Researcher: What surface does this minibinder cover on its target, a bacterial HNH endonuclease?

The target sequence is: MANTPDKKRAIRKKLEEAHFASRMKCPYCGNDLEFFEISEEAIVVTHYIQNPDGTFSIEDTSIQSVGGSKLFCGACEEDLSELHQRFSEMIF

The starting binder is: SRKERFFRRVLRIARRILRRGKSPNRVVVIVRRIIYEGGTILKEYYVLDNDNLEPVRLSKKDAEKYALDFLRKYGEKARIFLIKALMALQ

Predicted starting complex, target first:
């Protein structure tokens, strides 16, 4: 039997299982505890409100990513960006 | 502990980013550590930059102020990296 099609099917099945599992799991090493995301372009967004005397006060400040981000396994450091959408949903 | 080893690895990555920054850019790395603990989400913030390689733990507001002050100081030379480090606990 052809080995390449069987290997592709196995890899896709693992990815599908990771997408539907209740917990995120690194498909390379099995880590399910520790992940990190790196964003190389972040900006600071500041919201001001005007006081009754016409001066301005900072209402809120946030650090936001404007460029792409990459997700990594905290154990083996493999790029897990195919799981990035699920990681974002788990954090928020 | 495992938590300490993971976070030290994240900080090592942050320092690598700072060392590889190219002149004239000035780089700050904000590390947001996210800990799931019994259904609660805990967030810690740490800052490092080219001149301060030892991580400083700050409140969310103070980390954001640090980044704002950094942008004001260095303008278009400033670069901000954000690292979100997730640790799941039971």

Modeller: Mostly a strand rich in glutamates and hydrophobic residues. The binder's third strand pairs with the target backbone from Leu33 to Ala42, while its first helix covers target Phe36 and its second covers target Val44 and Ile63. All structures and binding outcomes here are computed, not measured.

Researcher: Does the first trial, Ile30Asp with Leu82Asp in the binder, hurt binding?

Modeller: Yes, predicted binding falls sharply. Binder Ile30 originally rests against target Ile63, and Leu82 makes a backbone hydrogen bond to target Ser39. The variant has no reliable pose, perhaps because burying carboxylates is costly.

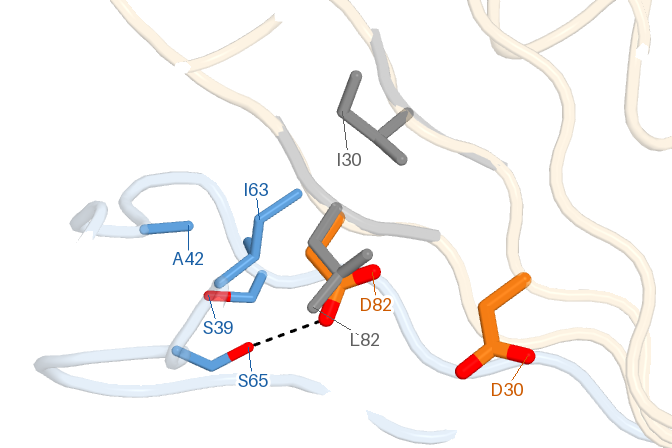
Leu82Asp and Ile30Asp are shown with old side chains gray, new ones orange, and target Ser39, Ala42, Ile63 and Ser65 blue. The close-ups each come from a single predicted structure, whose polar contacts are dashed; a bond that most other predictions lack is treated as absent in the text.

Researcher: Is Ala85Arg with Leu86Pro favourable or unfavourable?

Modeller: Strongly unfavourable, by prediction. Binder Ala85 only grazes the target, but Leu86 bonds to target Phe35's backbone and touches target Phe87. No dependable pose emerges. Proline lacks an amide hydrogen and may disrupt strand pairing, though arginine could contribute.

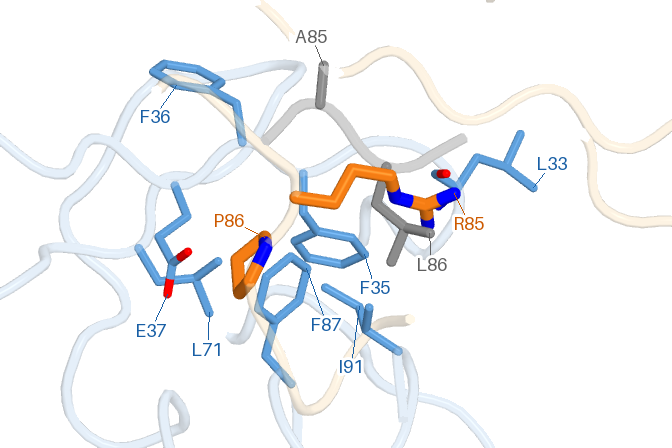
Leu86Pro and Ala85Arg are overlaid on the earlier pose near target Phe35, Phe36 and Phe87.

Researcher: Does Leu68Val with Phe81Trp outperform the incumbent, the best design so far?

Modeller: No, predicted performance is on par, so neither is kept. Valine preserves the contact with target Val44. Tryptophan retains target Glu40 and adds Ile38, without evident benefit.

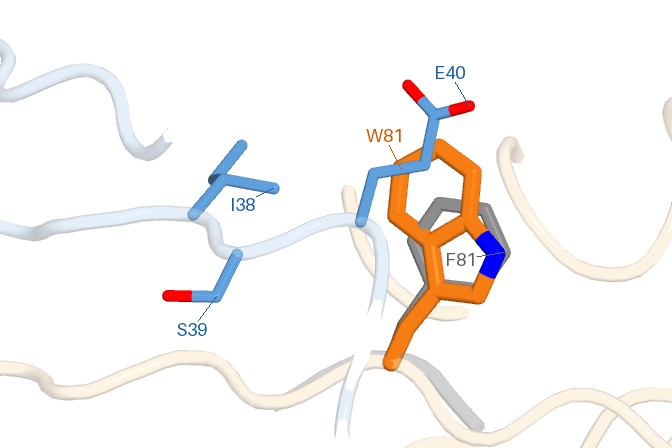
Phe81Trp appears beside target Ile38, Ser39 and Glu40.

Researcher: Does Phe6Leu with Lys43Val weaken or strengthen the grip?

Modeller: It weakens the modelled grip. In the first helix, leucine keeps target Glu34 and Gly74 but loses Phe36. Binder position 43, on the second strand, has no lasting target contact either way.

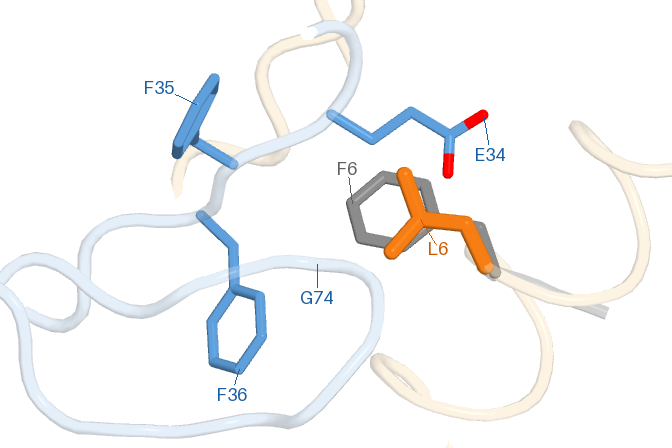
Phe6Leu appears with target Glu34, Phe36 and Gly74.

Researcher: Does Ile13Leu with Ile80Tyr undermine the incumbent?

Modeller: Yes, predicted binding suffers. Binder Ile13 normally meets target Phe36, while Ile80 touches target Ala42 and pairs with its backbone. The variant cannot be placed reliably; either change of shape might spoil the fit.

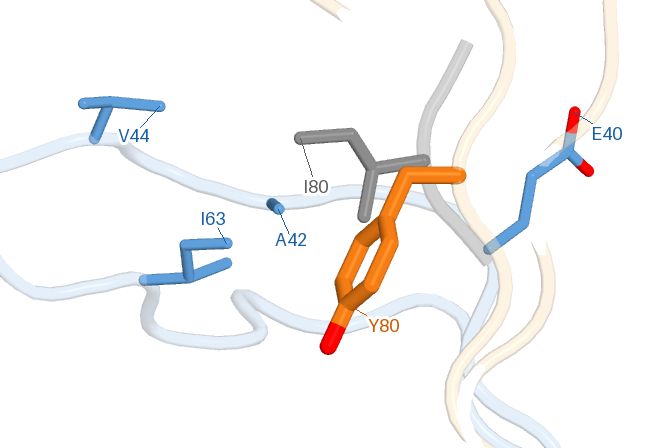
Ile80Tyr is shown near target Ala42, Val44 and Ile63.

Researcher: Following Lys60Gln and Leu71Arg, how does the binder compare?

Modeller: It is expected to bind comparably, so the incumbent stays. Binder position 60 loses a glancing contact with target Asp60 and Thr61, and position 71 leaves target Val44. These second-helix contacts seem dispensable.

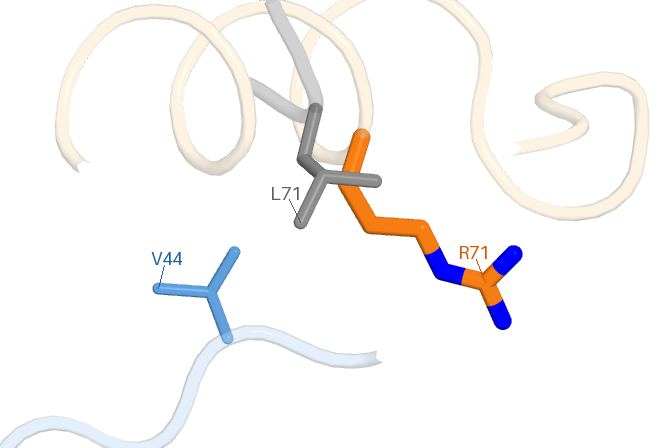
Leu71Arg is shown with target Val44.

Researcher: Does Phe6Leu alone hurt binding?

Modeller: Yes, predicted binding drops. Leucine holds only target Glu34, losing Phe36 and Gly74, and binder Arg2 stops packing against that glutamate. This isolates the mutation and suggests the aromatic ring fills space leucine cannot.

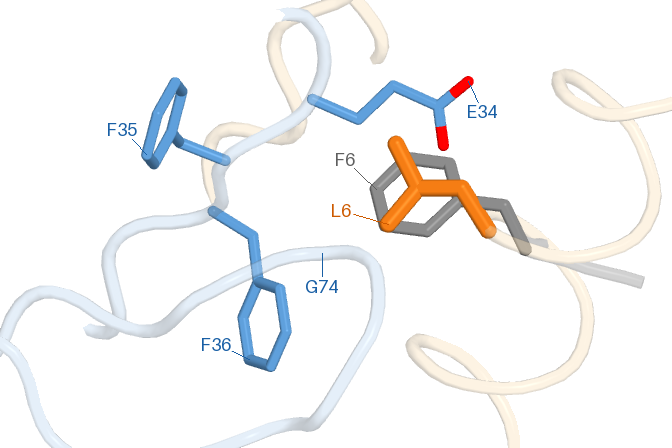
Phe6Leu is drawn beside target Glu34, Phe35, Phe36 and Gly74.

Researcher: Is Phe81Gln with Leu82Arg favourable or unfavourable?

Modeller: The prediction is very unfavourable. Binder Phe81 originally lies against target Glu40, beside Leu82's backbone bond to target Ser39. No convincing pose remains. The polar replacements may unsettle this strand, but their effects cannot be separated.

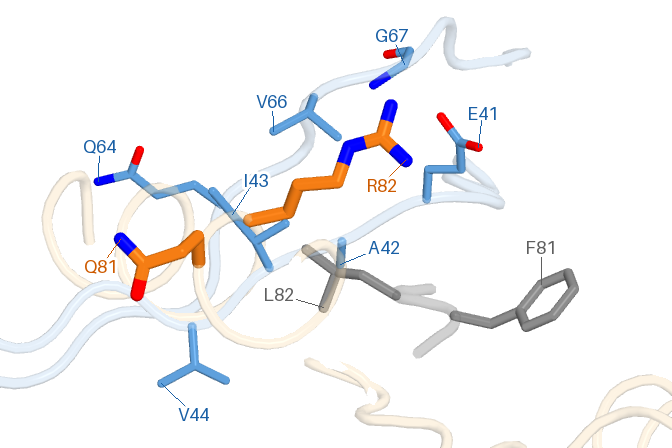
Leu82Arg and Phe81Gln are overlaid on the earlier pose near target Glu41, Ala42 and Val44.

Researcher: Does Arg2Tyr with Arg9Tyr outperform the incumbent?

Modeller: No, it is predicted to underperform. Binder Arg2 and Arg9 form salt bridges with target Glu34 and Glu77 respectively, and Arg9 also bonds to target Gly74's backbone. The new pose is uncertain, plausibly because neutral tyrosines cannot replace those charge pairs.

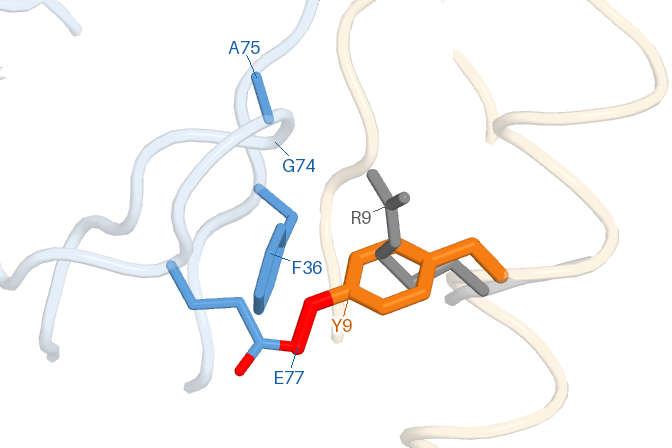
Arg9Tyr appears near target Gly74, Ala75 and Glu77.

Researcher: Does Leu68Arg with Leu86Tyr weaken or strengthen the grip?

Modeller: It strengthens the modelled grip, and both mutations enter the incumbent. Arginine keeps target Val44 and adds a hydrogen bond to Thr61. Tyrosine retains the backbone pairing and target Phe87, adds packing against target Phe35, Glu37 and Ile91, and hydrogen-bonds to Glu37. Together these apparently outweigh binder Lys84 losing its salt bridge to target Glu37 and binder Met87 leaving target Glu34.

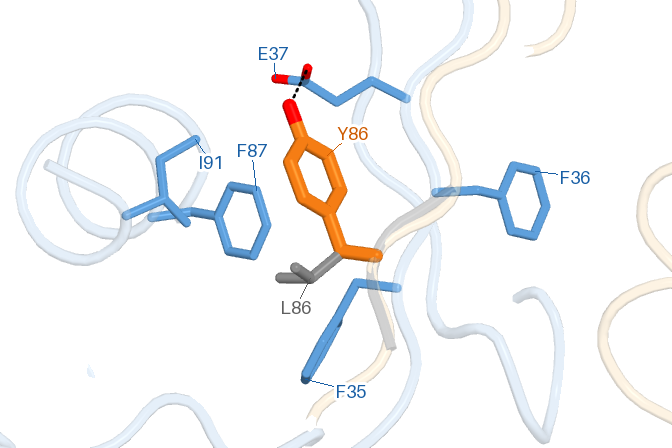
Leu86Tyr is shown among target Phe35, Glu37, Phe87 and Ile91.

Researcher: Does Arg9Glu with Tyr36Phe undermine this new incumbent?

Modeller: Yes, it undermines predicted binding. Binder position 9 loses its bond to target Gly74 and trades the salt bridge with target Glu77 for likely repulsion. Binder position 36 also loses its faint contact with target Ile91, so charge reversal may not be the whole cause.

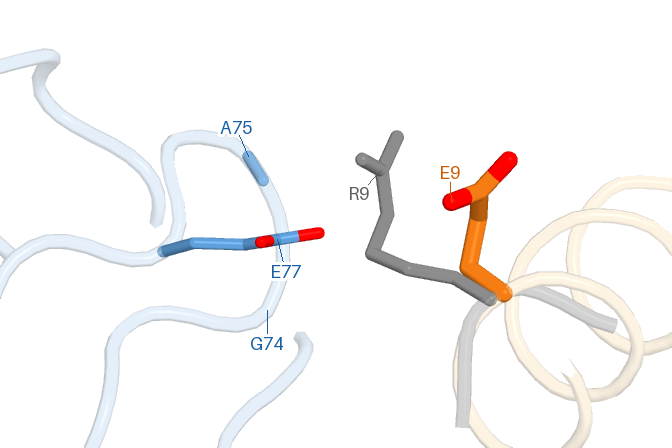
Arg9Glu appears beside target Gly74, Ala75 and Glu77.

Researcher: Following Ile80Asn and Tyr86Ile, how does the binder compare?

Modeller: It is predicted to bind far worse, with no trustworthy pose. Both positions normally pair with the target backbone. Asparagine may suit target Ala42 poorly, while isoleucine lacks tyrosine's ring and the hydroxyl for target Glu37.

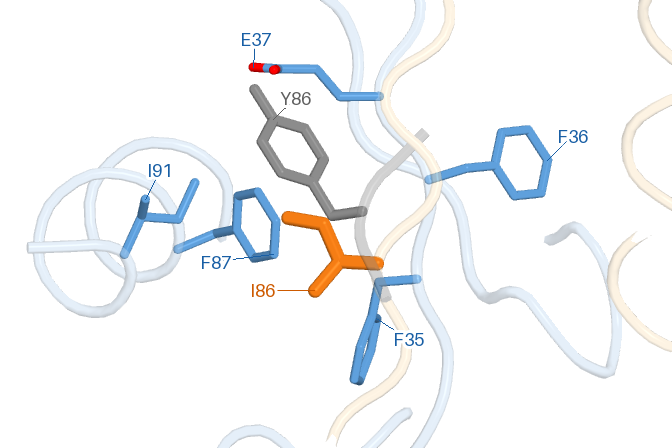
Tyr86Ile is drawn with target Phe35, Glu37, Phe87 and Ile91.

Researcher: Does Glu64Leu hurt binding?

Modeller: No, it helps predicted binding and is carried forward. Like the glutamate, this second-helix leucine touches target Thr61, Ser62 and Ile63, probably at a lower cost of shedding water. Binder Arg68 gains a hydrogen bond to target Thr46, and binder Arg79 meets target Glu40 and Glu41, although binder Leu71 leaves target Val44.

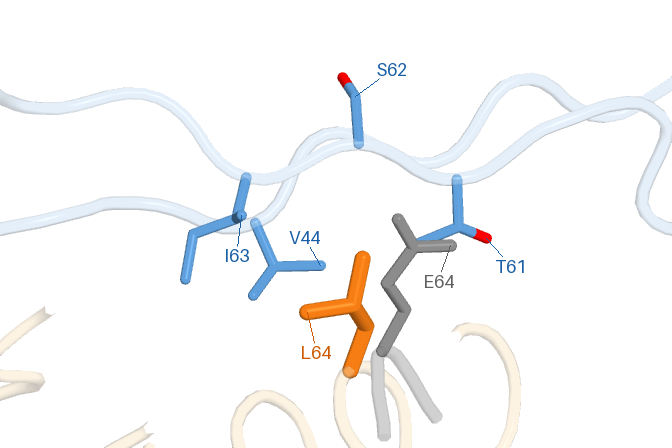
Glu64Leu appears near target Thr61, Ser62 and Ile63.

Researcher: Is Arg68Met with Tyr86Phe favourable or unfavourable?

Modeller: Unfavourable, as modelled. Methionine keeps target Val44 but loses the Thr46 bond. Phenylalanine keeps the backbone pairing and target Phe87 and Ile91, but loses the Glu37 bond and packing against Phe35 and Glu37. Some contacts elsewhere disappear too. The polar tips seem useful, though neither is tested alone here.

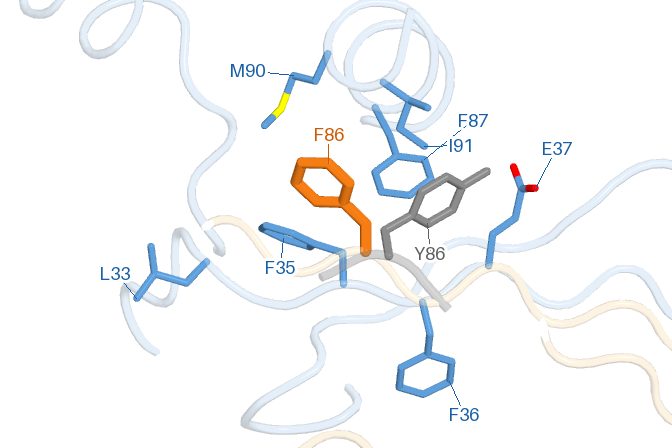
Tyr86Phe is shown with target Phe35, Glu37, Phe87 and Ile91.

Researcher: Does Tyr86Glu outperform the incumbent?

Modeller: No, its predicted binding is far poorer. At that position only the backbone bond to target Phe35 survives, and elsewhere binder Arg68 loses target Thr46, among other shifts. A carboxylate probably fits badly beside hydrophobic residues and target Glu37.

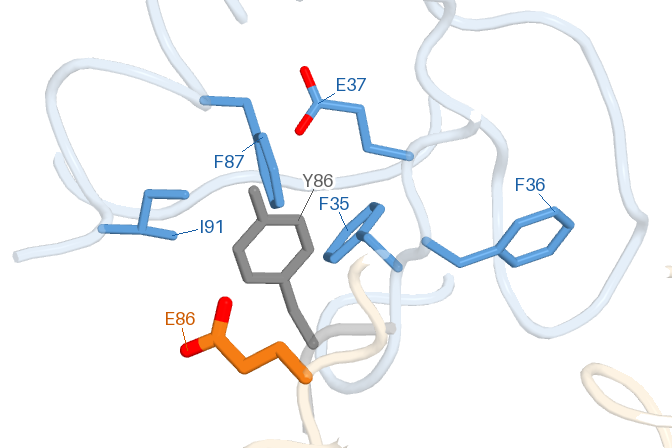
Tyr86Glu appears among target Phe35, Glu37, Phe87 and Ile91.

Researcher: Does Val10Ile with Ala88Thr weaken or strengthen the grip?

Modeller: It strengthens the computed grip, and both are kept. Binder Val10 only brushes target Phe36, whereas the larger isoleucine sits against it. Threonine preserves alanine's packing and backbone bond with target Leu33. The added contact is a plausible explanation, but either mutation could contribute.

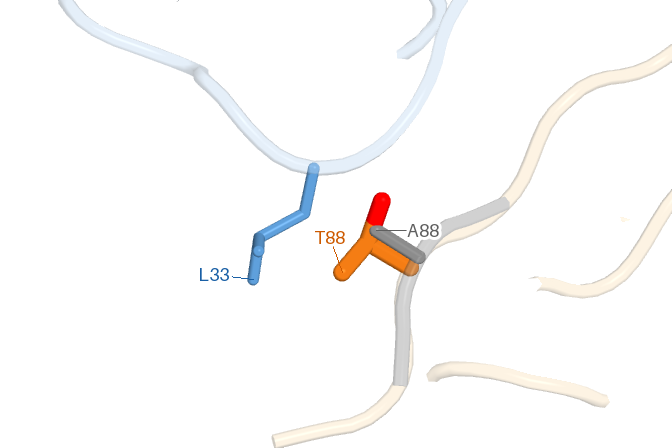
Ala88Thr is shown beside target Leu33.

Researcher: Does Lys43Leu with Ala67Leu undermine the incumbent?

Modeller: Yes, predicted binding declines. Binder position 43 still has no persistent target contact. Position 67 goes from grazing target Val44 to resting against it, and binder Leu71 and Lys84 gain packing, but Arg68 loses its bond to target Thr46. The added bulk may displace that arginine.

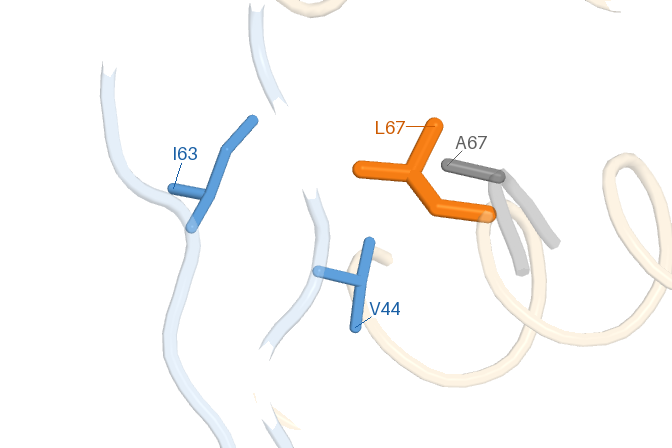
Ala67Leu appears near target Val44 and Ile63.

Researcher: Which design is best overall?

Modeller: The one carrying Val10Ile, Glu64Leu, Leu68Arg, Leu86Tyr and Ala88Thr. It is predicted to bind far better than the starting design, with a confidently modelled interface.

Its sequence is: SRKERFFRRILRIARRILRRGKSPNRVVVIVRRIIYEGGTILKEYYVLDNDNLEPVRLSKKDALKYARDFLRKYGEKARIFLIKAYMTLQ

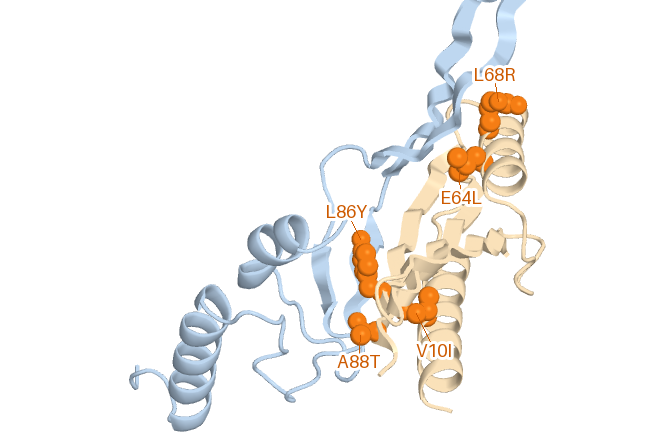
The final complex shows the target in pale blue and the binder in pale orange, with side chains that differ from the start as orange spheres.

Researcher: So what does this target want from a binder?

Modeller: The predictions favour a strand paired to the target backbone through binder positions 80, 82, 84, 86 and 88, with hydrophobic side chains at 80 to 82. At 86 they favour tyrosine, whose ring meets target Phe35, Phe87 and Ile91 while its hydroxyl can reach Glu37.

In the binder's first helix, they favour an aromatic at 6 and isoleucines at 10 and 13 around target Phe36, with arginines at 2 and 9 facing target Glu34 and Glu77. In the second, they favour leucine at 64 and arginine at 68, which both packs and hydrogen-bonds. Binder Ile30 helps cover target Ile63.

They argue against leucine at 6 and glutamate at 64 or 86. Paired mutations also caution against proline in the pairing strand, negative charge at 9, charges at 30 or 82, and extra bulk at 67.